Redesigning a nanobody against a bacterial solute-binding protein

A glutamate on a helix of the target meets a stretch of the starting nanobody's CDR2 backbone. The target is a bacterial solute-binding protein family 3/N-terminal domain-containing protein, and the binder is a VHH of 115 residues.

Target sequence: MMLPTFFRRTTKHRTLPIFKHGLAAGLLGLVLALTGTSTAMAAETLKAGGTPSGIPFTFLDIQNNEITGAMVDLIHALGDDMGYDVQVQESQFNALIPSLTSGKIDIISAAMLKTPERAEVVSFSDNVFPYGEGVVIRDDYEGNINTLEDLSGEVIGAQVGTTYVEQLNAKGIFPEVRNYDTLADMMRDISLGRIIAGVGDAPIINYQLSQGKFPDLKLAENYQQEMVGHIGLAVAQDNTELLERVNTSLAKLKGDGTVDAIFSKWGLQ

Starting binder: QLQLVESGGGLVQAGGSMRLSCAASRNIIFYVMGWHRQAPGKQRELVAKIGITLTNYADSVKGRFTISRDNTKNTVYLQMNSLKVEDTAVYYCAAFSILNGRSYWGQGTQVTVSS

Predicted starting complex, target first:
């Protein structure tokens, strides 16, 4: 009957010293000297846009509910070098450029290819990562694929809505360019032997293969890319100072191996 | 949903001129606008495209065709001069979003160049 457990809960005091604006006149001279030497500038915030659906470049990590990926690691590394406090904001891919031009974000750090047409609207950094096509085949494929012409006469796969469909058709050497709604559907048909080969984004295919989902598939090792672009960071066109700082920092982090380490961590190279 | 409507096609004699127009249902500021053509038995090919000011032309039409856009009217034009019989095709207006890469196409307009 009766358990006298007693806590001394009076140790939590909100003392009257909360109102510390009362200055003693005798301390003013010393306080002024200390305040003059203690004024530290807070790091300026850099608002970066990243996407939830661009694995492994930028994507939503469902464990942490945070945007993560290679381009997130990169913008943080750049921010640390430049002295910014980087804040990554989630944005759909098609909202990135409007958010940048409206000033909602300061920089895009996502899997955005540099194009002349986009460069009429934003300013791109120096090249961050080469982004080109790969040829997916079965691991047991016999033969060598150095060019798309080595697949002449074959049915070849590509994903609907990509530039690959148009570019492959324009070669005029494939009896059919078979369209797939997703990369995974194309890769499944290659695995099943329904088509011999498919064309897609080499970094994304490398990442998918690194996850072990298609253990019987590979990228053609000797294939020479024809359709190579580059990912870059983007800033507003009038923000020439930020662009110069980004490019200076990027050159430094390329030179010391930081950029290479970031992309290797994410299975991109 | 962006809709594109071509006008201005028809029959013209070789050496003549024709102007195609493409009316867009919405603002086109974030689109690369273009004209493609498909001759009988041929694949569709790019004729000309225009970003904000950046233009590109197929080699076969350089110096003869001019693409332009009026963003206040959401309209794109193709001025075709010194027309040749080999310019005979269905001409399609196209829009390519620089934001997400989606494409939109018109129904096409026939251009026939007679000798």
């Amino acid at each position: 009957m009766m358990l006298p457990t007693f806590f001394r809960r009076t140790t939590k005091h909100r003392t009257l010293p909360i109102f510390k604006h009362g200055l003693a006149a005798g301390l003013l001279g010393l306080v002024l000297a200390l305040t003059g030497t203690s004024t530290a500038m807070a790091a300026e915030t850099l608002k970066a846009g990243g996407t939830p659906s661009g694995i492994p470049f930028t994507f939503l990590d469902i464990q942490n509910n945070e945007i993560t990926g290679a381009m997130v690691d990169l913008i943080h590394a750049l921010g640390d070098d430049m002295g910014y406090d980087v804040q990554v904001q989630e944005s759909q891919f098609n909202a990135l450029i409007p958010s940048l031009t409206s000033g909602k974000i300061d920089i895009i750090s996502a899997a955005m290819l540099k194009t002349p047409e986009r460069a009429e609207v934003v300013s791109f950094s120096d090249n961050v990562f080469p982004y080109g096509e790969g040829v997916v085949i079965r691991d047991d494929y016999e033969g060598n694929i150095n060019t798309l012409e080595d697949l002449s006469g074959e049915v070849i796969g590509a994903q609907v809505g990509t530039t690959y469909v148009e570019q492959l058709n324009a070669k005029g050497i494939f009896p059919e360019v078979r369209n797939y709604d997703t990369l995974a559907d194309m890769m499944r048909d290659i695995s099943l032997g329904r088509i011999i080969a498919g064309v897609g984004d080499a970094p994304i295919i490398n990442y998918q293969l690194s996850q072990g989902k298609f253990p019987d598939l590979k990228l053609a090792e000797n294939y020479q890319q024809e359709m190579v672009g580059h990912i870059g960071l983007a800033v507003a066109q009038d923000n020439t100072e930020l662009l110069e700082r980004v490019n200076t920092s990027l050159a430094k982090l390329k030179g010391d191996g930081t950029v290479d380490a970031i992309f290797s961590k994410w299975g991109l190279q | 949903q962006l809709q594109l409507v071509e006008s201005g096609g028809g029959l013209v004699q070789a050496g003549g001129s024709m102007r195609l127009s493409c009316a867009a249902s919405r603002n086109i500021i974030f689109y690369v606008m273009g004209w493609h053509r498909q001759a009988p038995g041929k694949q569709r090919e790019l004729v000309a495209k225009i970003g904000i000011t950046l233009t590109n032309y197929a080699d076969s039409v350089k110096g003869r065709f001019t693409i332009s856009r009026d963003n206040t009217k959401n309209t794109v034009y193709l001025q075709m001069n010194s027309l040749k019989v080999e310019d005979t095709a269905v001409y399609y207006c196209a829009a390519f979003s620089i934001l997400n890469g989606r494409s939109y196409w018109g129904q096409g307009t026939q251009v026939t160049v007679s000798s």

Numbering runs sequentially along each chain and follows no antibody scheme. The glutamate is target Glu120, which hydrogen-bonds to binder Ile52, Thr53 and Leu54. Nearby, binder Lys49 forms a salt bridge with target Glu117, while CDR3 lies against target Asn94, Ile97, Pro98, Arg118 and Val121. All mutations are in the binder, and each variant is built on and compared with the best so far, called the working design. Every structure and every change in binding here comes from computation, not experiment.

1. Problem: What does Leu99Ile do in CDR3? Solution: It causes a large predicted loss. The leucine rests against target Asn94, Ile97 and Pro98, whereas the variant cannot be placed reliably on the target. Isoleucine is equally hydrophobic but branches closer to the backbone, which suggests that shape matters here. The starting binder remains the working design.

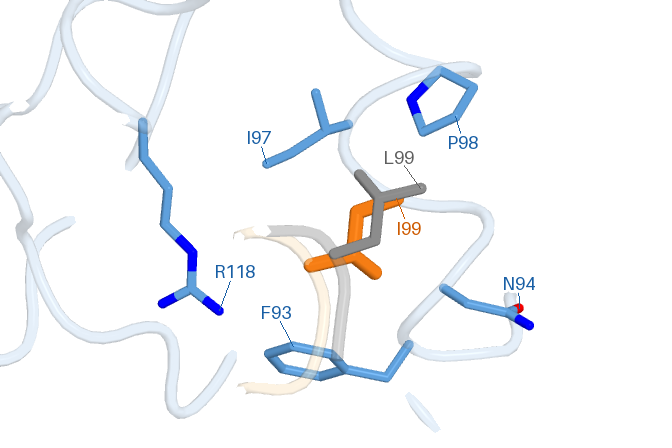
Leu99Ile beside target Phe93, Asn94, Ile97, Pro98 and Arg118, with the old side chain gray, the new one orange and target residues blue. Here and below, any dashes link polar atoms that lie close in one sampled model; the text counts only contacts that most of the models share.

2. Problem: How does Phe30Tyr/Thr53Lys fare? Solution: It scores above the working design and replaces it. In CDR1, Phe30 only grazes the target, but in a shifted pose Tyr30 sits against target Pro98 and Val121 and hydrogen-bonds to Thr101, plausibly through its added hydroxyl. In CDR2, Lys53 keeps the backbone hydrogen bond to target Glu120 but loses threonine's additional bond to it. Neither mutation can be credited alone.

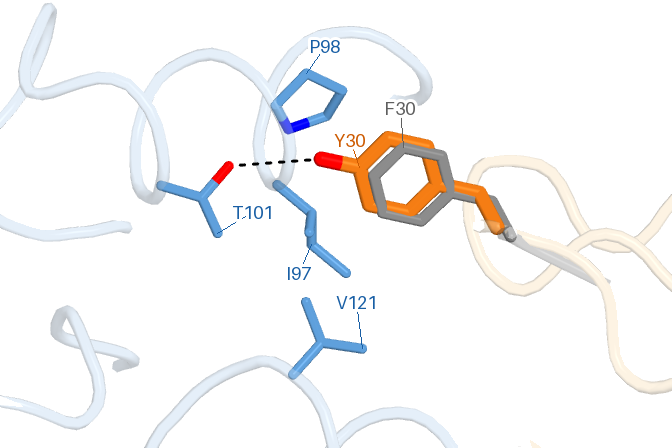
Phe30Tyr with target Ile97, Pro98, Thr101 and Val121.

3. Problem: What follows from Ile98Val/Asn100Asp in CDR3? Solution: The variant scores about level and is not kept. Binder Ile98 packs against target Arg118 and Val121, while the shorter valine shows a backbone hydrogen bond to Arg118 instead. Asp100 meets target Asn94 much as asparagine does. Both mutations may be tolerated, or their effects may cancel.

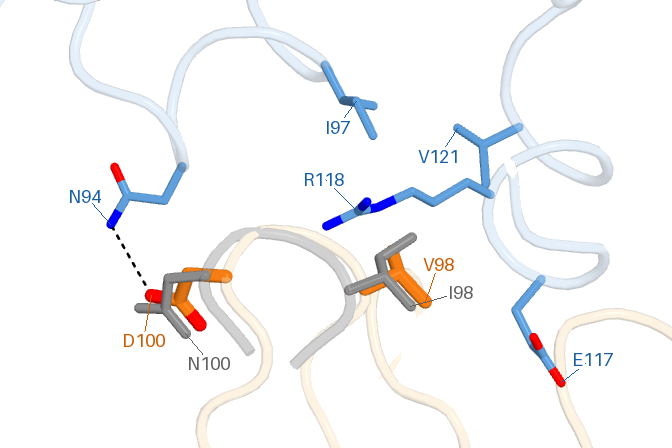
Ile98Val/Asn100Asp with target Asn94, Ile97, Glu117, Arg118 and Val121.

4. Problem: What is the effect of Ile52Leu in CDR2? Solution: A predicted gain makes this the working design. Leucine retains the backbone hydrogen bond and packing with target Glu120 and also reaches Val121. Moving the branch outward probably helps it meet that hydrophobic side chain. The pose shifts, and binder Asn100 eases away from target Asn94.

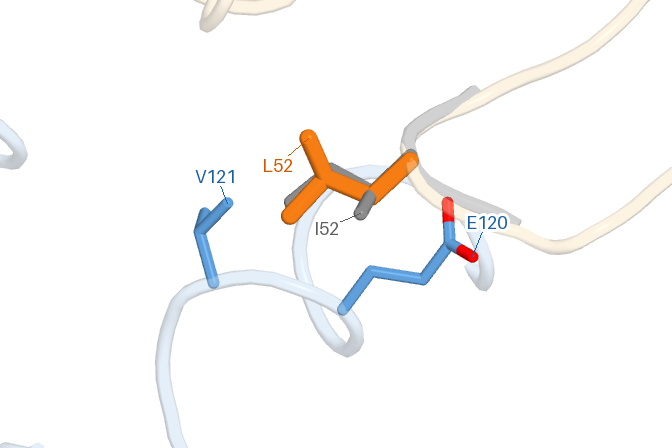
Ile52Leu with target Glu120 and Val121.

5. Problem: How does Leu52Phe/Phe96Tyr compare? Solution: It underperforms in silico and is set aside. Phe52 holds on to target Glu120 but lacks leucine's contact with Val121. In CDR3, Phe96 has no consistent partner on the target, and Tyr96 merely brushes target Thr163. The lost packing is a possible cause, though the mutations are not separated here.

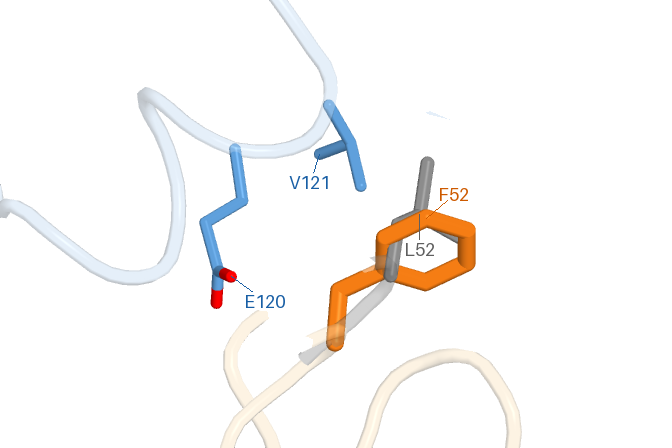
Leu52Phe with target Glu120 and Val121.

6. Problem: What happens with Leu52Phe/Phe96Tyr/Asn100Ser? Solution: It scores below the working design, which stands. Phe52 again misses target Val121, and Tyr96 makes no lasting contact. Ser100, like the asparagine before it, only skims target Asn94, so nothing visible compensates at position 52.

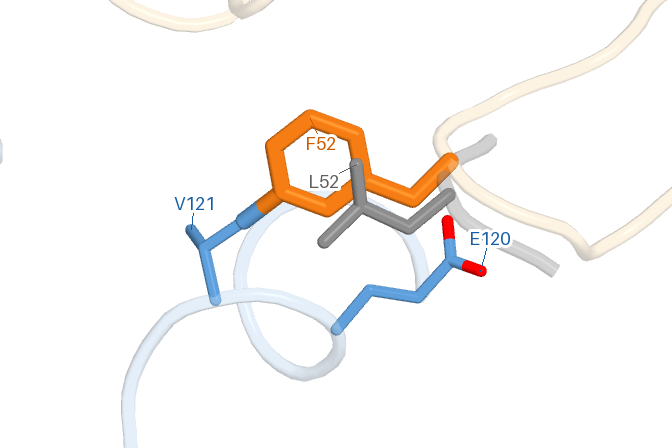
Leu52Phe beside target Glu120 and Val121.

7. Problem: What does Leu52Phe do alone? Solution: It gives a predicted loss, so leucine stays. The pose shifts, and Phe52 keeps the backbone hydrogen bond and packing with target Glu120 while losing Val121. In this background the rigid ring seems to fit less well than leucine, which could also account for the previous two results.

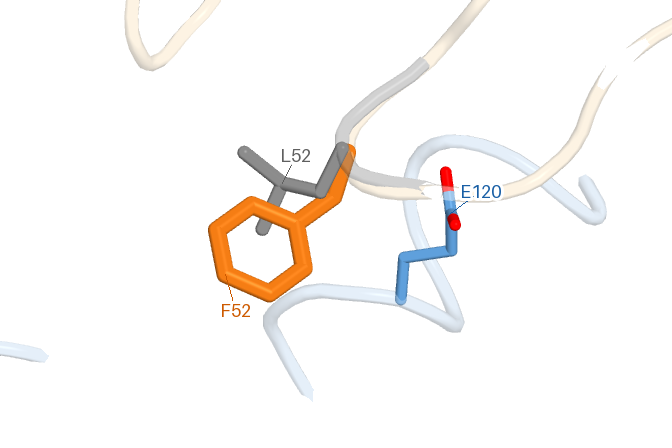
Leu52Phe near target Glu120, with the old binder laid onto the new pose.

8. Problem: Where does Val32Ser/Leu52Phe/Leu54Thr land? Solution: It outperforms the working design in silico, and all three mutations carry forward. Ser32 in CDR1 lies against target Glu117, as valine does. In a shifted pose, Phe52 now reaches both target Glu120 and Val121. Thr54 in CDR2 gives up leucine's contact with target Pro116, keeps the backbone bond to Glu120, and adds packing and further hydrogen bonding there. Elsewhere, binder Lys53 bonds to target Gln237, binder Phe96 meets target Glu117, and binder Ile98 meets target Ile97. In exchange, Tyr30 loses its bond to target Thr101, Lys53 its own backbone bond to target Glu120, and Leu99 its contact with target Ile97. The fit of Phe52 appears to depend on its neighbours, and this gain belongs to the combination.

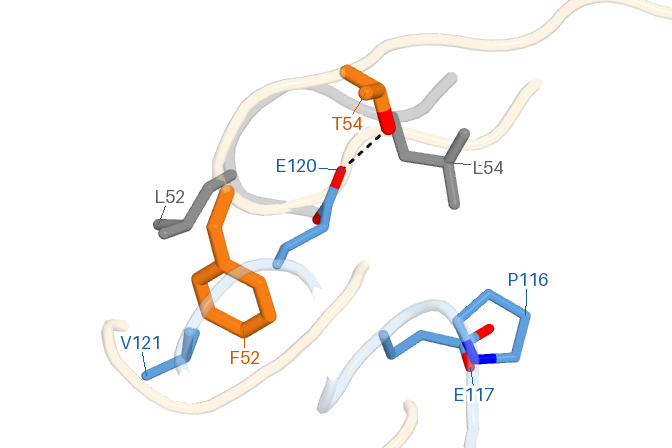
Leu52Phe/Leu54Thr with target Pro116, Glu117, Glu120 and Val121.

9. Problem: What comes of Lys53His/Leu99Val? Solution: The variant scores far below the working design and is dropped. Lys53 hydrogen-bonds to target Gln237 and the backbone of Glu120. His53 instead leans on Glu120 and bonds to it through its own backbone, perhaps lacking the reach for Gln237. Val99 touches target Asn94 and Pro98 just as leucine does, so the contacts reveal no cost there, although either mutation could contribute.

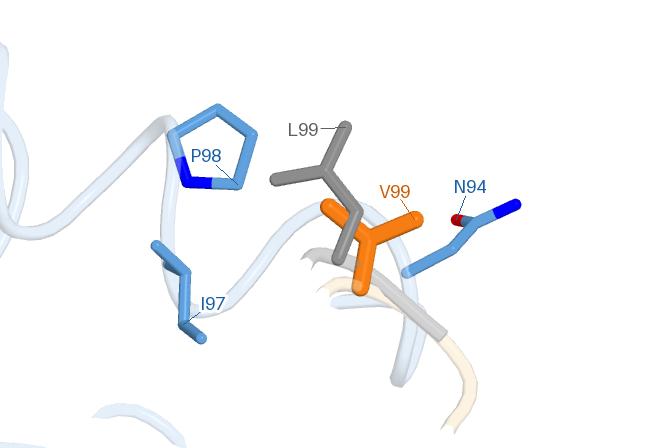
Leu99Val with target Asn94, Ile97 and Pro98.

10. Problem: How does the binder respond to Thr54Gly/Leu99Ile? Solution: The predicted loss is large, and neither mutation is kept. Gly54 scarcely reaches target Glu120, giving up threonine's hydrogen bonds and packing, although binder Lys53 regains a backbone bond to it. Ile99 still meets target Asn94 and Pro98. The weakened hold on Glu120 is a plausible cause, but variant 1 makes Leu99Ile a suspect too.

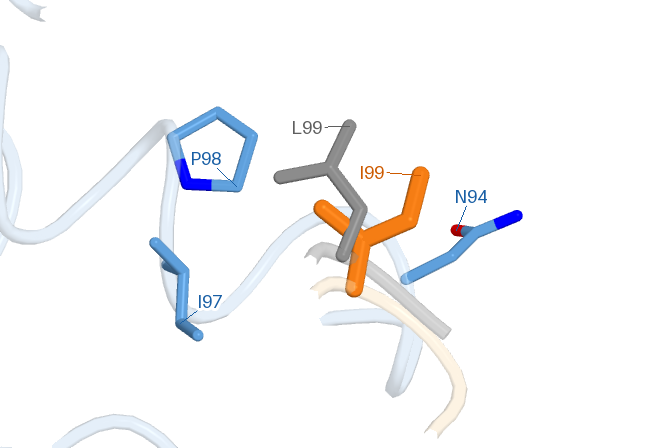
Leu99Ile with target Asn94, Ile97 and Pro98.

11. Problem: What does Phe52Tyr/Leu99Tyr bring? Solution: It underperforms by a wide margin in silico, leaving the working design unchanged. Phe52 lies against target Glu120 and Val121, and Leu99 against target Asn94 and Pro98, but the variant has no dependable pose to compare. The larger, more polar tyrosines may crowd either spot, though no new contacts are available to confirm this.

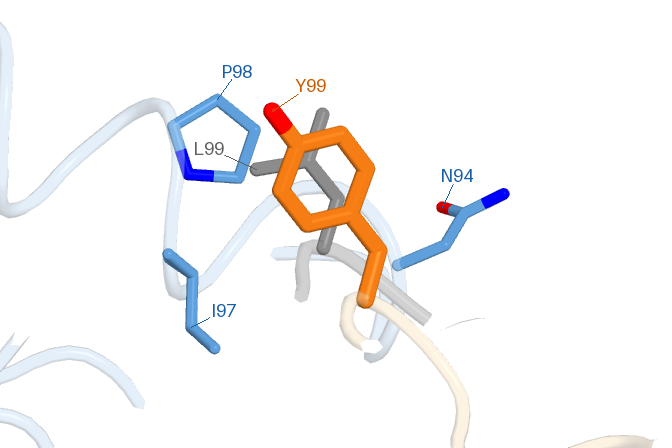
Leu99Tyr with target Asn94, Ile97 and Pro98.

12. Problem: What is the result of Ile98Glu in CDR3? Solution: A large predicted loss rules it out. Binder Ile98 nestles among target Ile97, Glu117, Arg118 and Val121, with a backbone hydrogen bond to Arg118. With glutamate, no reliable arrangement emerges. Pairing with the arginine might look attractive, but the mutation probably sacrifices hydrophobic packing and puts a negative charge near target Glu117.

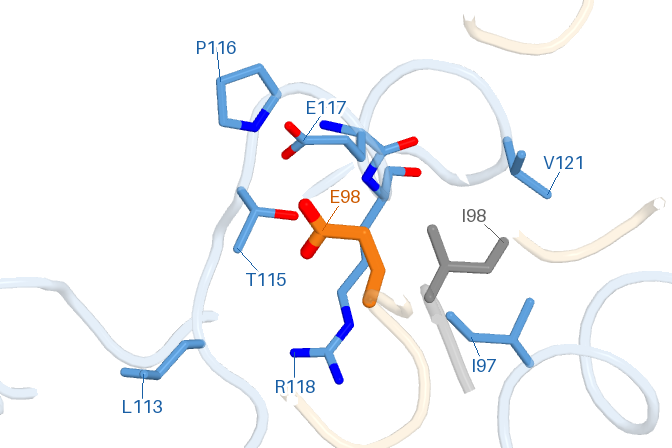
Ile98Glu laid onto the earlier design's pose, among target residues including Ile97, Glu117, Arg118 and Val121.

13. Problem: How does Thr54Leu perform? Solution: It scores below the working design, so threonine stays. Leucine preserves the backbone bond and packing with target Glu120 but loses the additional hydrogen bond. This reversal isolates one mutation from variant 8 and suggests that a hydroxyl beside the carboxylate is useful in this background.

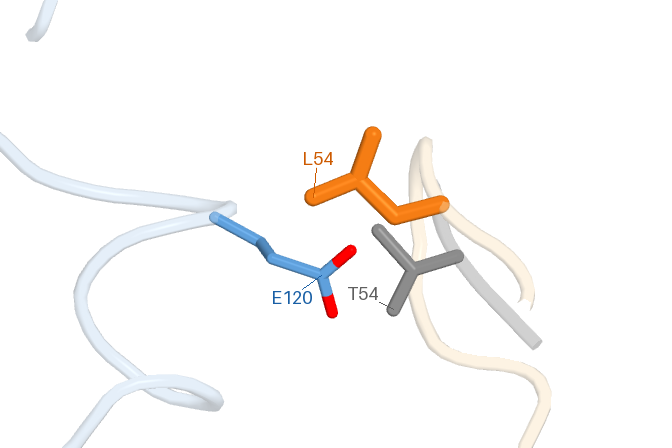
Thr54Leu with target Glu120.

14. Problem: What does Lys53Gly change? Solution: It falls far below the working design in silico and is not adopted. Lysine's bonds to target Gln237 and the Glu120 backbone vanish, and glycine finds no stable contact. The pose shifts, and binder Thr54 loses its backbone bond to Glu120. Glycine may both remove an anchor and loosen the loop.

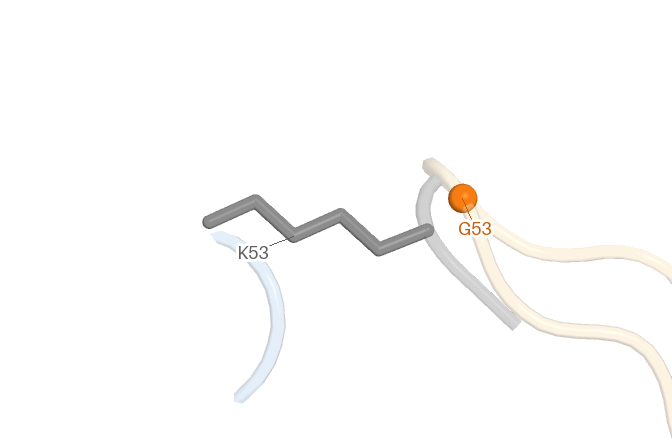
Lys53Gly with the old binder laid onto the new pose and no target residue close enough to draw.

The best design overall is variant 8, which carries Phe30Tyr/Val32Ser/Ile52Phe/Thr53Lys/Leu54Thr relative to the start. It scores far above the starting binder, and its interface is predicted with confidence.

Final binder: QLQLVESGGGLVQAGGSMRLSCAASRNIIYYSMGWHRQAPGKQRELVAKIGFKTTNYADSVKGRFTISRDNTKNTVYLQMNSLKVEDTAVYYCAAFSILNGRSYWGQGTQVTVSS

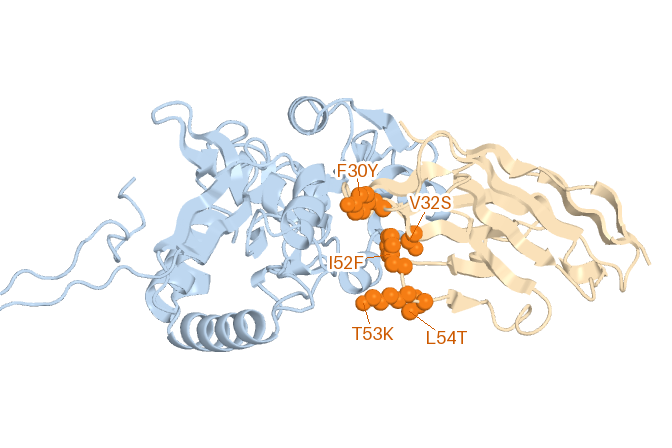
The whole final complex, with the target pale blue, the binder pale orange and the side chains that differ from the start as orange spheres.

What does this target want from a binder? The predictions favor a CDR2 that grips target Glu120, using backbone hydrogen bonds from binder positions 52 and 54 and a small hydroxyl-bearing threonine at 54. They favor a long hydrogen-bond donor, lysine, at 53 to reach target Gln237. Position 52 does best with a hydrophobic side chain that reaches target Val121, which phenylalanine manages only in the company of Ser32 and Thr54.

In CDR3, the predictions favor aliphatic side chains: Ile98 between target Ile97 and Val121, and Leu99 against target Asn94 and Pro98. Binder Tyr30 also covers target Pro98, while binder Ser32, Phe96 and the salt-bridging Lys49 surround target Glu117, though none of these four is tested alone. The predictions disfavor glycine at 53, a return to leucine at 54, glutamate at 98 and replacement of Leu99, since every variant that alters it, alone or in combination, brings a large predicted loss.